Substitutions in a nanobody modelled against a phage tail protein

The target was a bacterial phage tail protein, or possibly one domain of it: MSTYFGQNTGSALAANGTECTIGQMTLVASKRCVGLPANGQLLSISSNTALFSLLGTTYGGNGTSTFALPDMRASTPNNMTWCICDSGIFPSAR

The starting nanobody, numbered sequentially like the target, was: QVQLQESGGGLVQAGGSLRLSCAASGSTSGIEFMGWYRQAPGKEREFVAGITRGGTARYADSVKGRFTISRDNAKNTVYLQMNSLKPEDTAVYYCAVLVPVWNPARQRTVGVRLYWGQGTQVTVSS

Predicted complex (target, then binder):
Amino acid sequence: MSTYFGQNTGSALAANGTECTIGQMTLVASKRCVGLPANGQLLSISSNTALFSLLGTTYGGNGTSTFALPDMRASTPNNMTWCICDSGIFPSAR
Amino acid sequence: QVQLQESGGGLVQAGGSLRLSCAASGSTSGIEFMGWYRQAPGKEREFVAGITRGGTARYADSVKGRFTISRDNAKNTVYLQMNSLKPEDTAVYYCAVLVPVWNPARQRTVGVRLYWGQGTQVTVSS
């Protein structure tokens, strides 16, 4: 059985038709993210393996079933939202 | 489109070793991540170990120092060397790989897809 990443989420595609880079942080002036709001929440590793492969447990989580996103709320100016791309171009090592 | 062939599972006494292999075939250009998850009966699937195309390895805390992950990019194969096995390691082990999704109309990658193997049983007797 295969599990499709990004098919059951609001995929993080750029408004101009260019896919975002997974792990890229973008500050937006609304509460709606193309990806996920960076609010320090725990995510399932199995459902978010692409982000996990990049972030590991740098921002928290137990490293077996969960990992955390950065919590950017204290650094968010003017009631904007920091967003992280969770589906898009994988930033491969060069 | 991507097929995963797992092998190397079985029954082993505590303290023993096993080596799991998972070969990916099909539309496998650019596999970004290869890894192993496991699931014991009545428990949720948990991450064991994974390795990126660039060679960065990550391990669950419960297996660090005992398990070693590696990959052969030319063969699209990931290996898990499991040493000093414990009864707590008993589970079905699943191979998982992340493959970019190419859109030929847009001539670009539009996402990634995670593929899972069918699983191989590892049983560690006390």

Every structure and binding outcome described here was predicted by computation rather than measured.

Step 1 applied F33→N/R53→T/R113→Y/L114→F to the starting design. In CDR1, F33 had rested against target helix residues T49 and S53, and L114 in CDR3 had also met T49. R53 in CDR2 and R113 in CDR3 had only grazed target S92 and F5, respectively. The variant ranked far worse and could not be placed reliably on the target. Disturbed packing around the helix may have contributed, but no single substitution could be blamed.

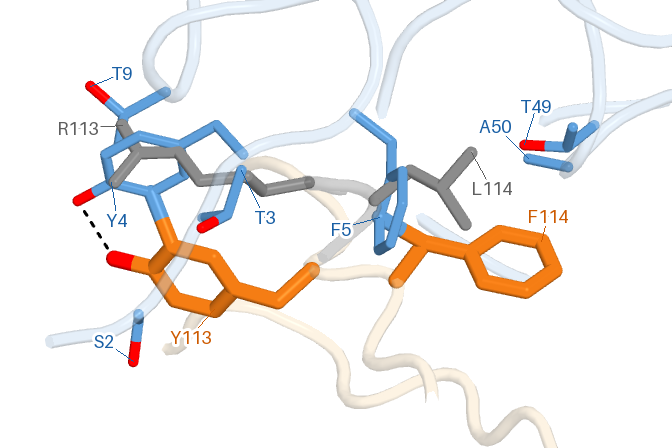
L114→F and R113→Y near target T3, F5 and T49, with old side chains in gray, new ones in orange and target residues in blue. Here and below, any dashes link polar atoms that lie close in one sampled model; only those that persist from model to model count as bonds in the text.

Step 2 combined E32→D/G111→D/R113→S/L114→F. E32 in CDR1 had lain against target F90 and L114 against target T49, while CDR3 residues G111 and R113 had brushed target G88 and F5. A much weaker binder was expected, and no dependable binding position emerged. L114→F was shared with step 1, but its effect was not isolated in either.

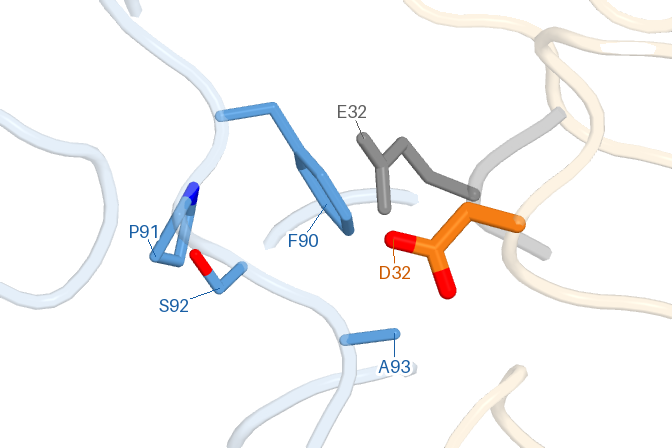
E32→D beside target F90, P91 and S92.

Step 3 tested F33→L alone, replacing the ring that covered target T49 and S53. This design ranked far below the running best, still the starting nanobody. Its placement was too uncertain to assign contacts. Leucine is also hydrophobic, so the result suggested that the position needed the size or flat face of an aromatic ring.

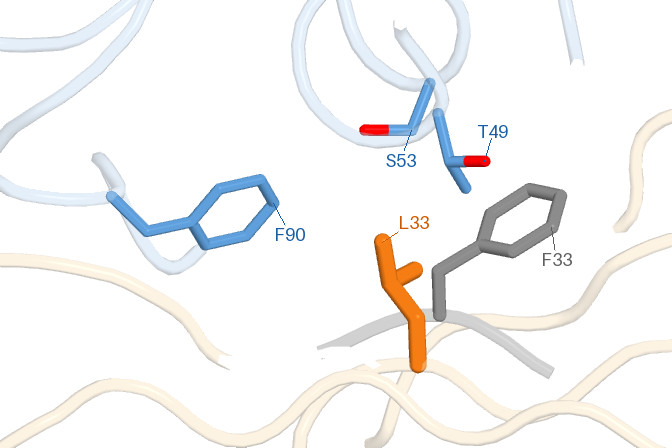
F33→L with target T49, S53 and F90.

Step 4 introduced E32→F/R58→H/T109→P/G111→L. R58 in CDR2 had lain along target F52 and G56 and hydrogen-bonded to the backbone of target S53 and L54. E32 had contacted target F90, and CDR3 residues T109 and G111 had skimmed target I89 and G88. The set was expected to bind much more weakly, and it gave no trustworthy complex. Histidine lacks the reach of arginine and proline restricts a loop, but these possible causes could not be separated.

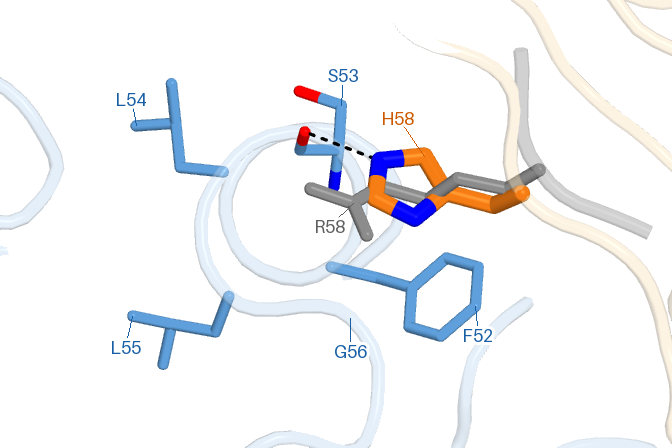
R58→H next to target residues F52 to G56.

Step 5 made F33→Y, adding a hydroxyl to the ring against target T49 and S53. The ranking was about the same, and the running best was kept. Tyrosine preserved both contacts, consistent with a need for an aromatic ring. Elsewhere, framework Y37 lost its contact with target S46 and its hydrogen bond to target T49, and R58 left target F52, without evident net cost.

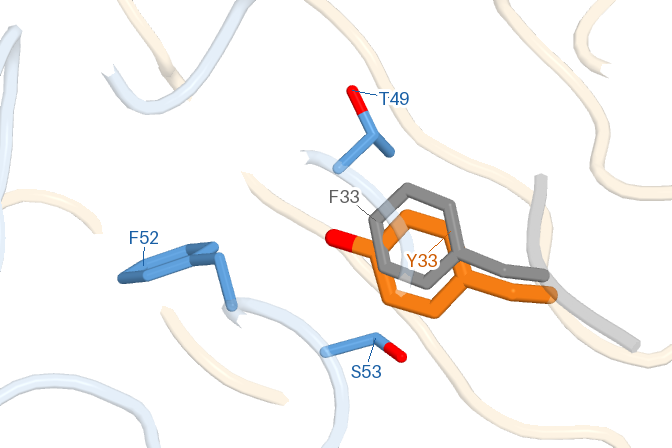
F33→Y with target T49, F52 and S53.

In step 6, L114→I exchanged the side chain touching target T49 for its isomer. The variant ranked far worse. No reliable arrangement on the target was found. Isoleucine branches closer to the backbone than leucine, so shape, rather than hydrophobicity, was probably at issue.

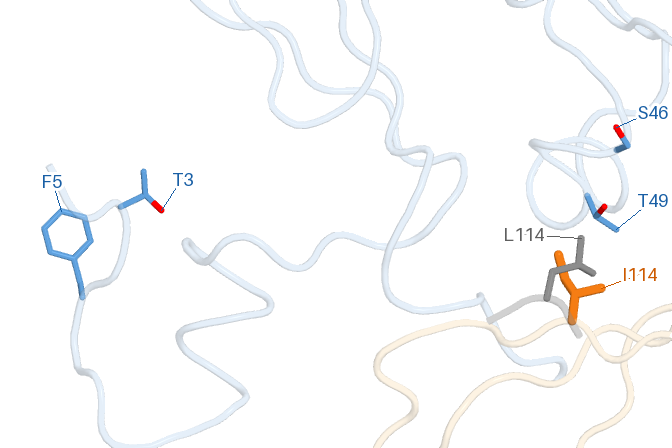
L114→I among target T3, F5, S46 and T49.

Step 7 introduced G54→D at a CDR2 position with no consistent target contact. This design was expected to be a stronger binder and became the running best. The aspartate had no persistent contact either, so the contacts did not explain the gain. An effect on loop conformation or overall charge was possible.

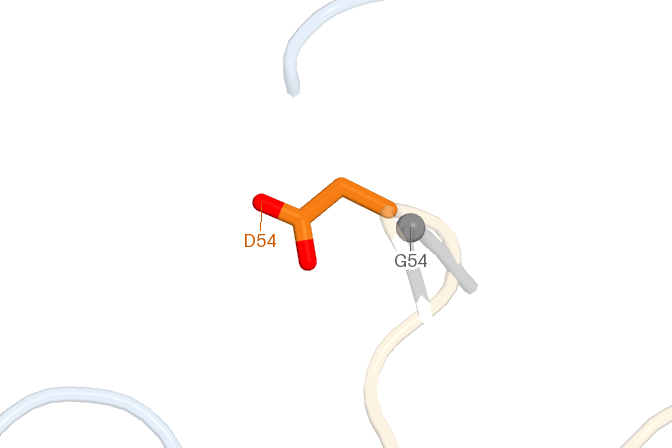
G54→D, with no target residue near enough to be drawn.

Step 8, built on the design carrying D54, tested V110→E in CDR3, where the valine had sat against target E19. The variant ranked worse and was dropped. The new carboxylate lay near that of E19, making repulsion the likely cause. Binder G111 gained a backbone hydrogen bond with target G88, while binder R53 lost a hydrogen bond that it made to target S92 in the running best.

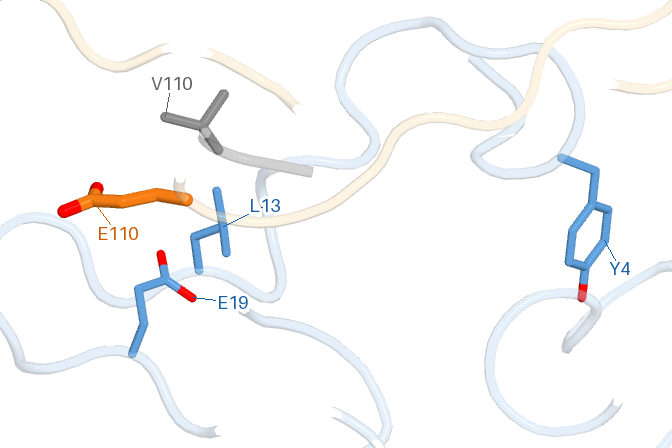
V110→E with target Y4, L13 and E19.

Step 9 made R113→K, at a residue that held no lasting target contact in the running best. Expected binding was essentially unchanged, and the substitution was not kept. Lysine also stayed clear of the target, and the bond from binder R53 to target S92 was again lost. Either positive side chain appeared acceptable at this stage.

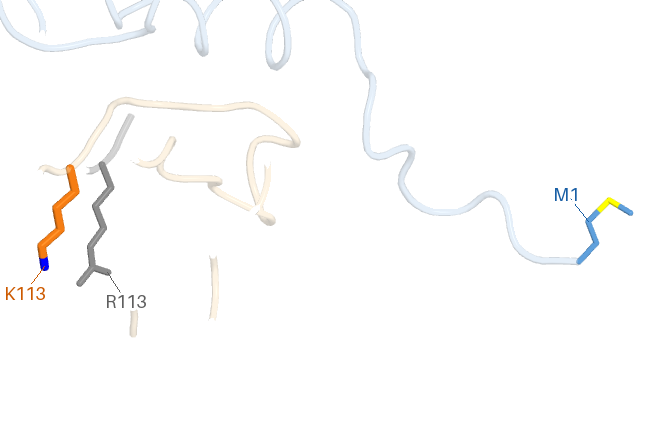
R113→K near target M1.

Step 10 tested L114→D, putting a short acidic side chain in place of the leucine against target T49. It ranked better and was carried forward. D114 hydrogen-bonded to T49 and engaged the target's N-terminal strand, lying against T3 and F5, bonding to the backbone of T3 through both side chain and backbone, and to S2 through its backbone. Nearby, binder V112 formed a backbone hydrogen bond with target F5, V101 met target Y4, and R108 formed a salt bridge with target E19. Binder F33 lost contact with target T49, and Y37 with target I45 and S46. Aspartate probably helped CDR3 pair with the strand by supplying hydrogen bonds that neither leucine nor isoleucine side chains can make.

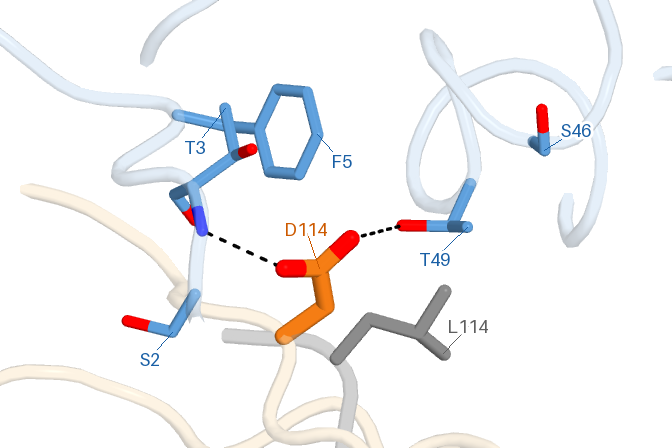
L114→D with target S2, T3, F5, S46 and T49.

Step 11 added T28→I/A57→P/N103→D/T109→Q. T28 in CDR1, A57 in CDR2 and N103 in CDR3 had no regular target contacts, and T109 had only just reached target I89. The combination was expected to be a stronger binder, and all four substitutions entered the running best. Q109 lay against target I89 and F90 and hydrogen-bonded to the F90 backbone, while the other three remained out of contact. Binder R58 gained a hydrogen bond to the target F52 backbone and framework W116 met target M1, although R106 lost its salt bridge with target E19. The longer reach of glutamine was a plausible contributor, but it was not tested alone.

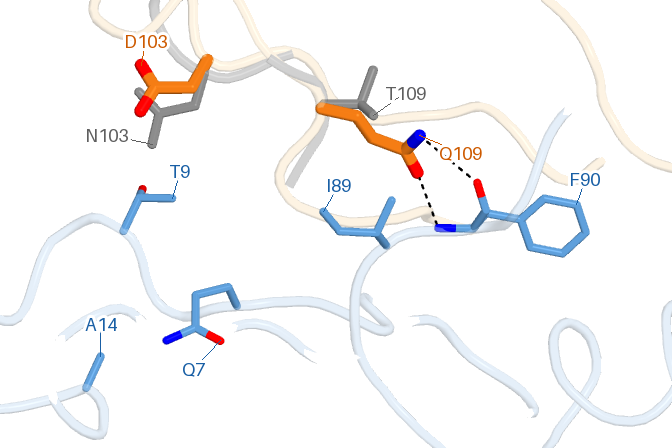
T109→Q and N103→D with target Q7, T9, A14, I89 and F90.

Step 12 made L98→F in CDR3, where the leucine nestled among target F5, T49 and A50. The ranking fell far below that of the running best, and the nanobody had no credible placement. The space between the target's strand and helix was probably too tight for a rigid ring.

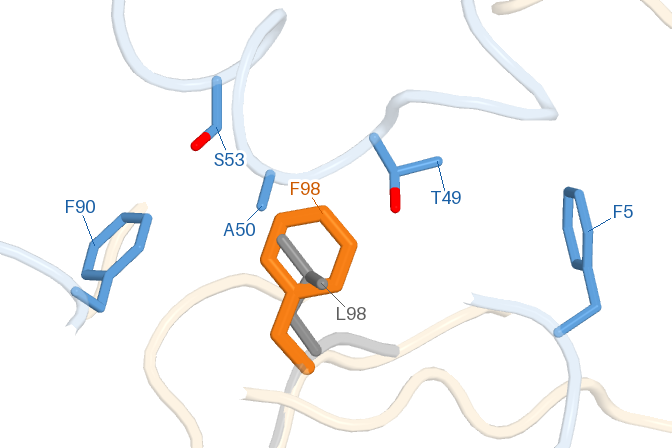
L98→F among target F5, T49, A50, S53 and F90.

Step 13 combined R58→Y/G111→F/V112→M/Y115→S. R58 had bonded to the backbone of target F52 and S53 and rested on F52 and G56. V112 had a backbone hydrogen bond with target F5 and lay against F5 and F90. G111 had lightly touched target Y4 to G6, G88 and I89, and Y115 in CDR3 had grazed target M1 and S2. A far weaker binder was expected, with no settled binding mode. Lost arginine bonds or crowding along the strand could each have contributed.

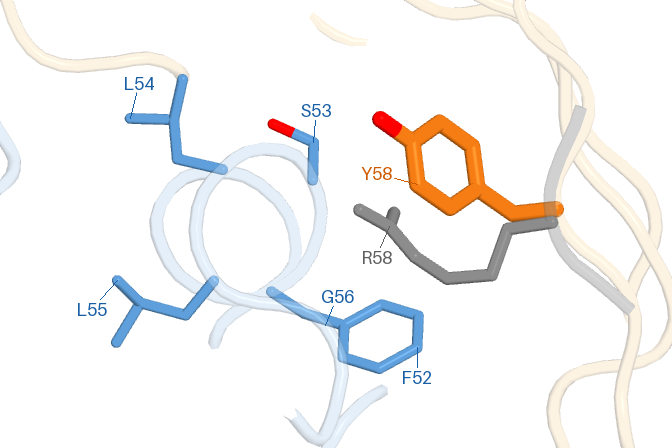
R58→Y beside target F52 to G56, with the variant superimposed on the earlier design's pose.

Step 14 tested V112→Y at the valine that paired with the target F5 backbone and sat against F5 and F90. The design ranked far worse. The nanobody moved on the target, and the tyrosine instead met target G10, I22 and A50. Binder V110 lost its backbone bonds to target Y4 and Q7, and R58 traded its bond to the target F52 backbone for one to L54. The larger side chain apparently did not fit the valine's site and disrupted the strand pairing.

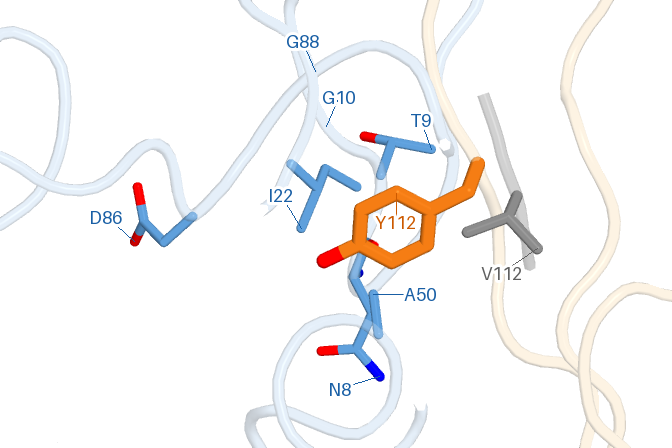
V112→Y with target G10, I22, A50 and neighbouring residues.

In step 15, R108→K altered the CDR3 residue that formed a salt bridge with target E19. The variant ranked about level with the running best and was not adopted. Lysine maintained the bridge, suggesting that either long, positive side chain could serve.

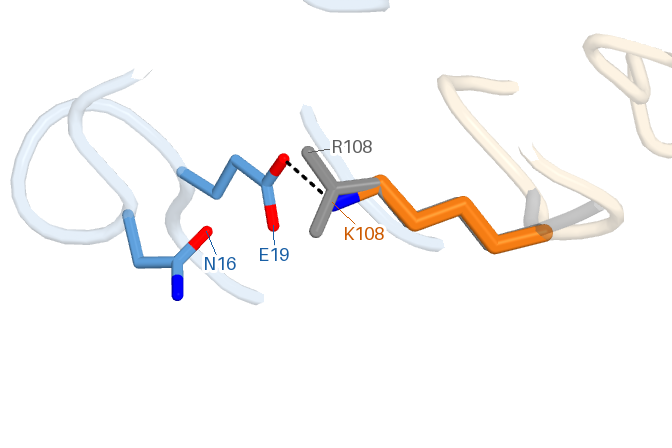
R108→K with target N16 and E19.

Step 16 made R58→F, replacing the arginine that bonded to the backbone of target F52 and S53 and lay along F52 and G56. The result was expected to be a weaker binder. Phenylalanine only brushed target S53 and G56. Arginine probably suited this end of the helix because it can donate hydrogen bonds to exposed backbone carbonyls, which a phenyl ring cannot. The histidine and tyrosine results agreed with this, although both involved other substitutions.

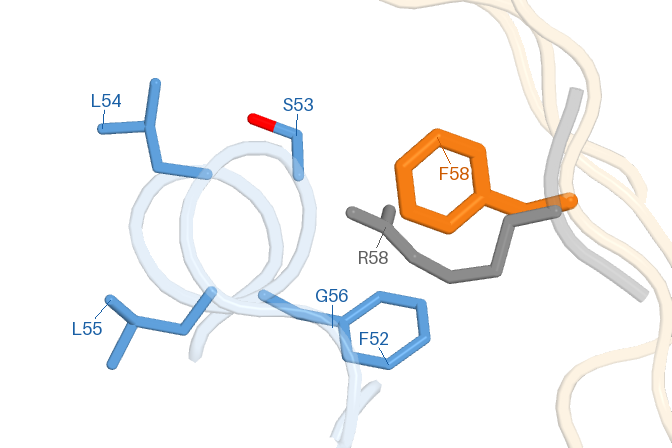
R58→F beside target F52 to G56.

Step 17 tested Y115→G, removing a side chain that had only slight contact with target M1 and S2. It ranked far worse. The nanobody was repositioned, with the glycine just reaching target Y4. Binder Y37 regained target I45 and S46, and L98 met target F90, but V101 lost target Y4, Q109 no longer lay against target F90, and R58 lost its bond to the target F52 backbone. The tyrosine's own contacts hardly explained so large an effect; it may have supported the base of CDR3, which glycine would loosen.

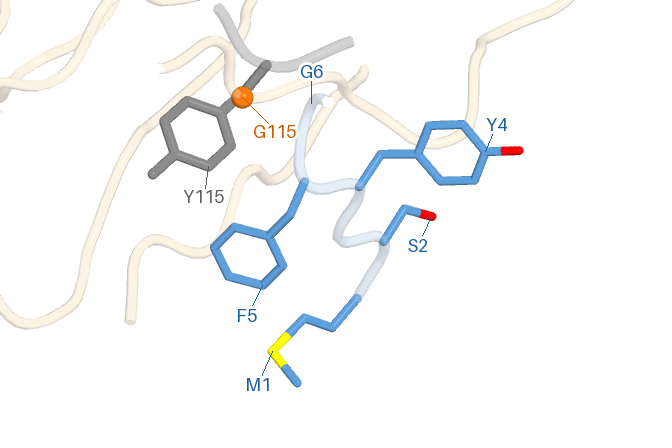
Y115→G with target M1, S2, Y4, F5 and G6.

The best design overall came from step 11 and carried T28→I/G54→D/A57→P/N103→D/T109→Q/L114→D. It ranked far better than the starting nanobody, and its interface was predicted with moderate confidence. Its sequence was: QVQLQESGGGLVQAGGSLRLSCAASGSISGIEFMGWYRQAPGKEREFVAGITRDGTPRYADSVKGRFTISRDNAKNTVYLQMNSLKPEDTAVYYCAVLVPVWDPARQRQVGVRDYWGQGTQVTVSS

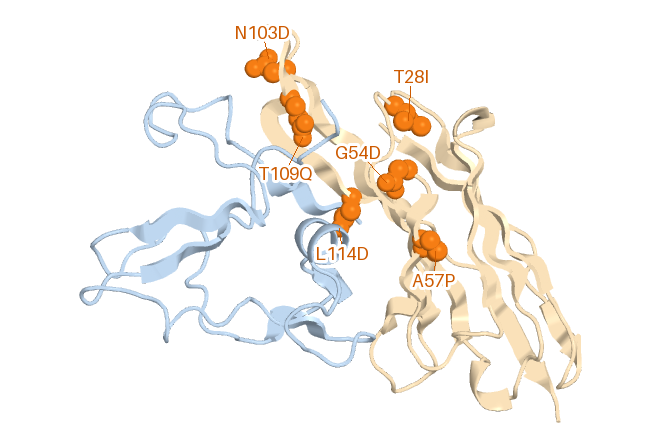
The final complex, with the target in pale blue, the binder in pale orange and side chains differing from the start as orange spheres.

Overall, the predictions favored a CDR3 running along the target's N-terminal strand, held by backbone hydrogen bonds from binder V110, V112 and D114. Aspartate was preferred at binder position 114, where it linked target T3 and T49. Compact hydrophobic side chains suited position 112, against target F5 and F90, and position 98, against target F5, T49 and A50. Along the target helix, the models favored an aromatic ring at binder position 33 and arginine at 58. Framework F47 also contacted target I45, F52 and T64 but was never varied. Arginine or lysine at binder position 108 complemented target E19. Q109 engaged target I89 and F90, though its benefit was not isolated, and D54 was favored without a direct contact. The predictions argued against aromatic bulk at binder positions 98 and 112, leucine at 33, phenylalanine at 58, isoleucine at 114, glycine at 115, and a negative charge at 110 beside target E19.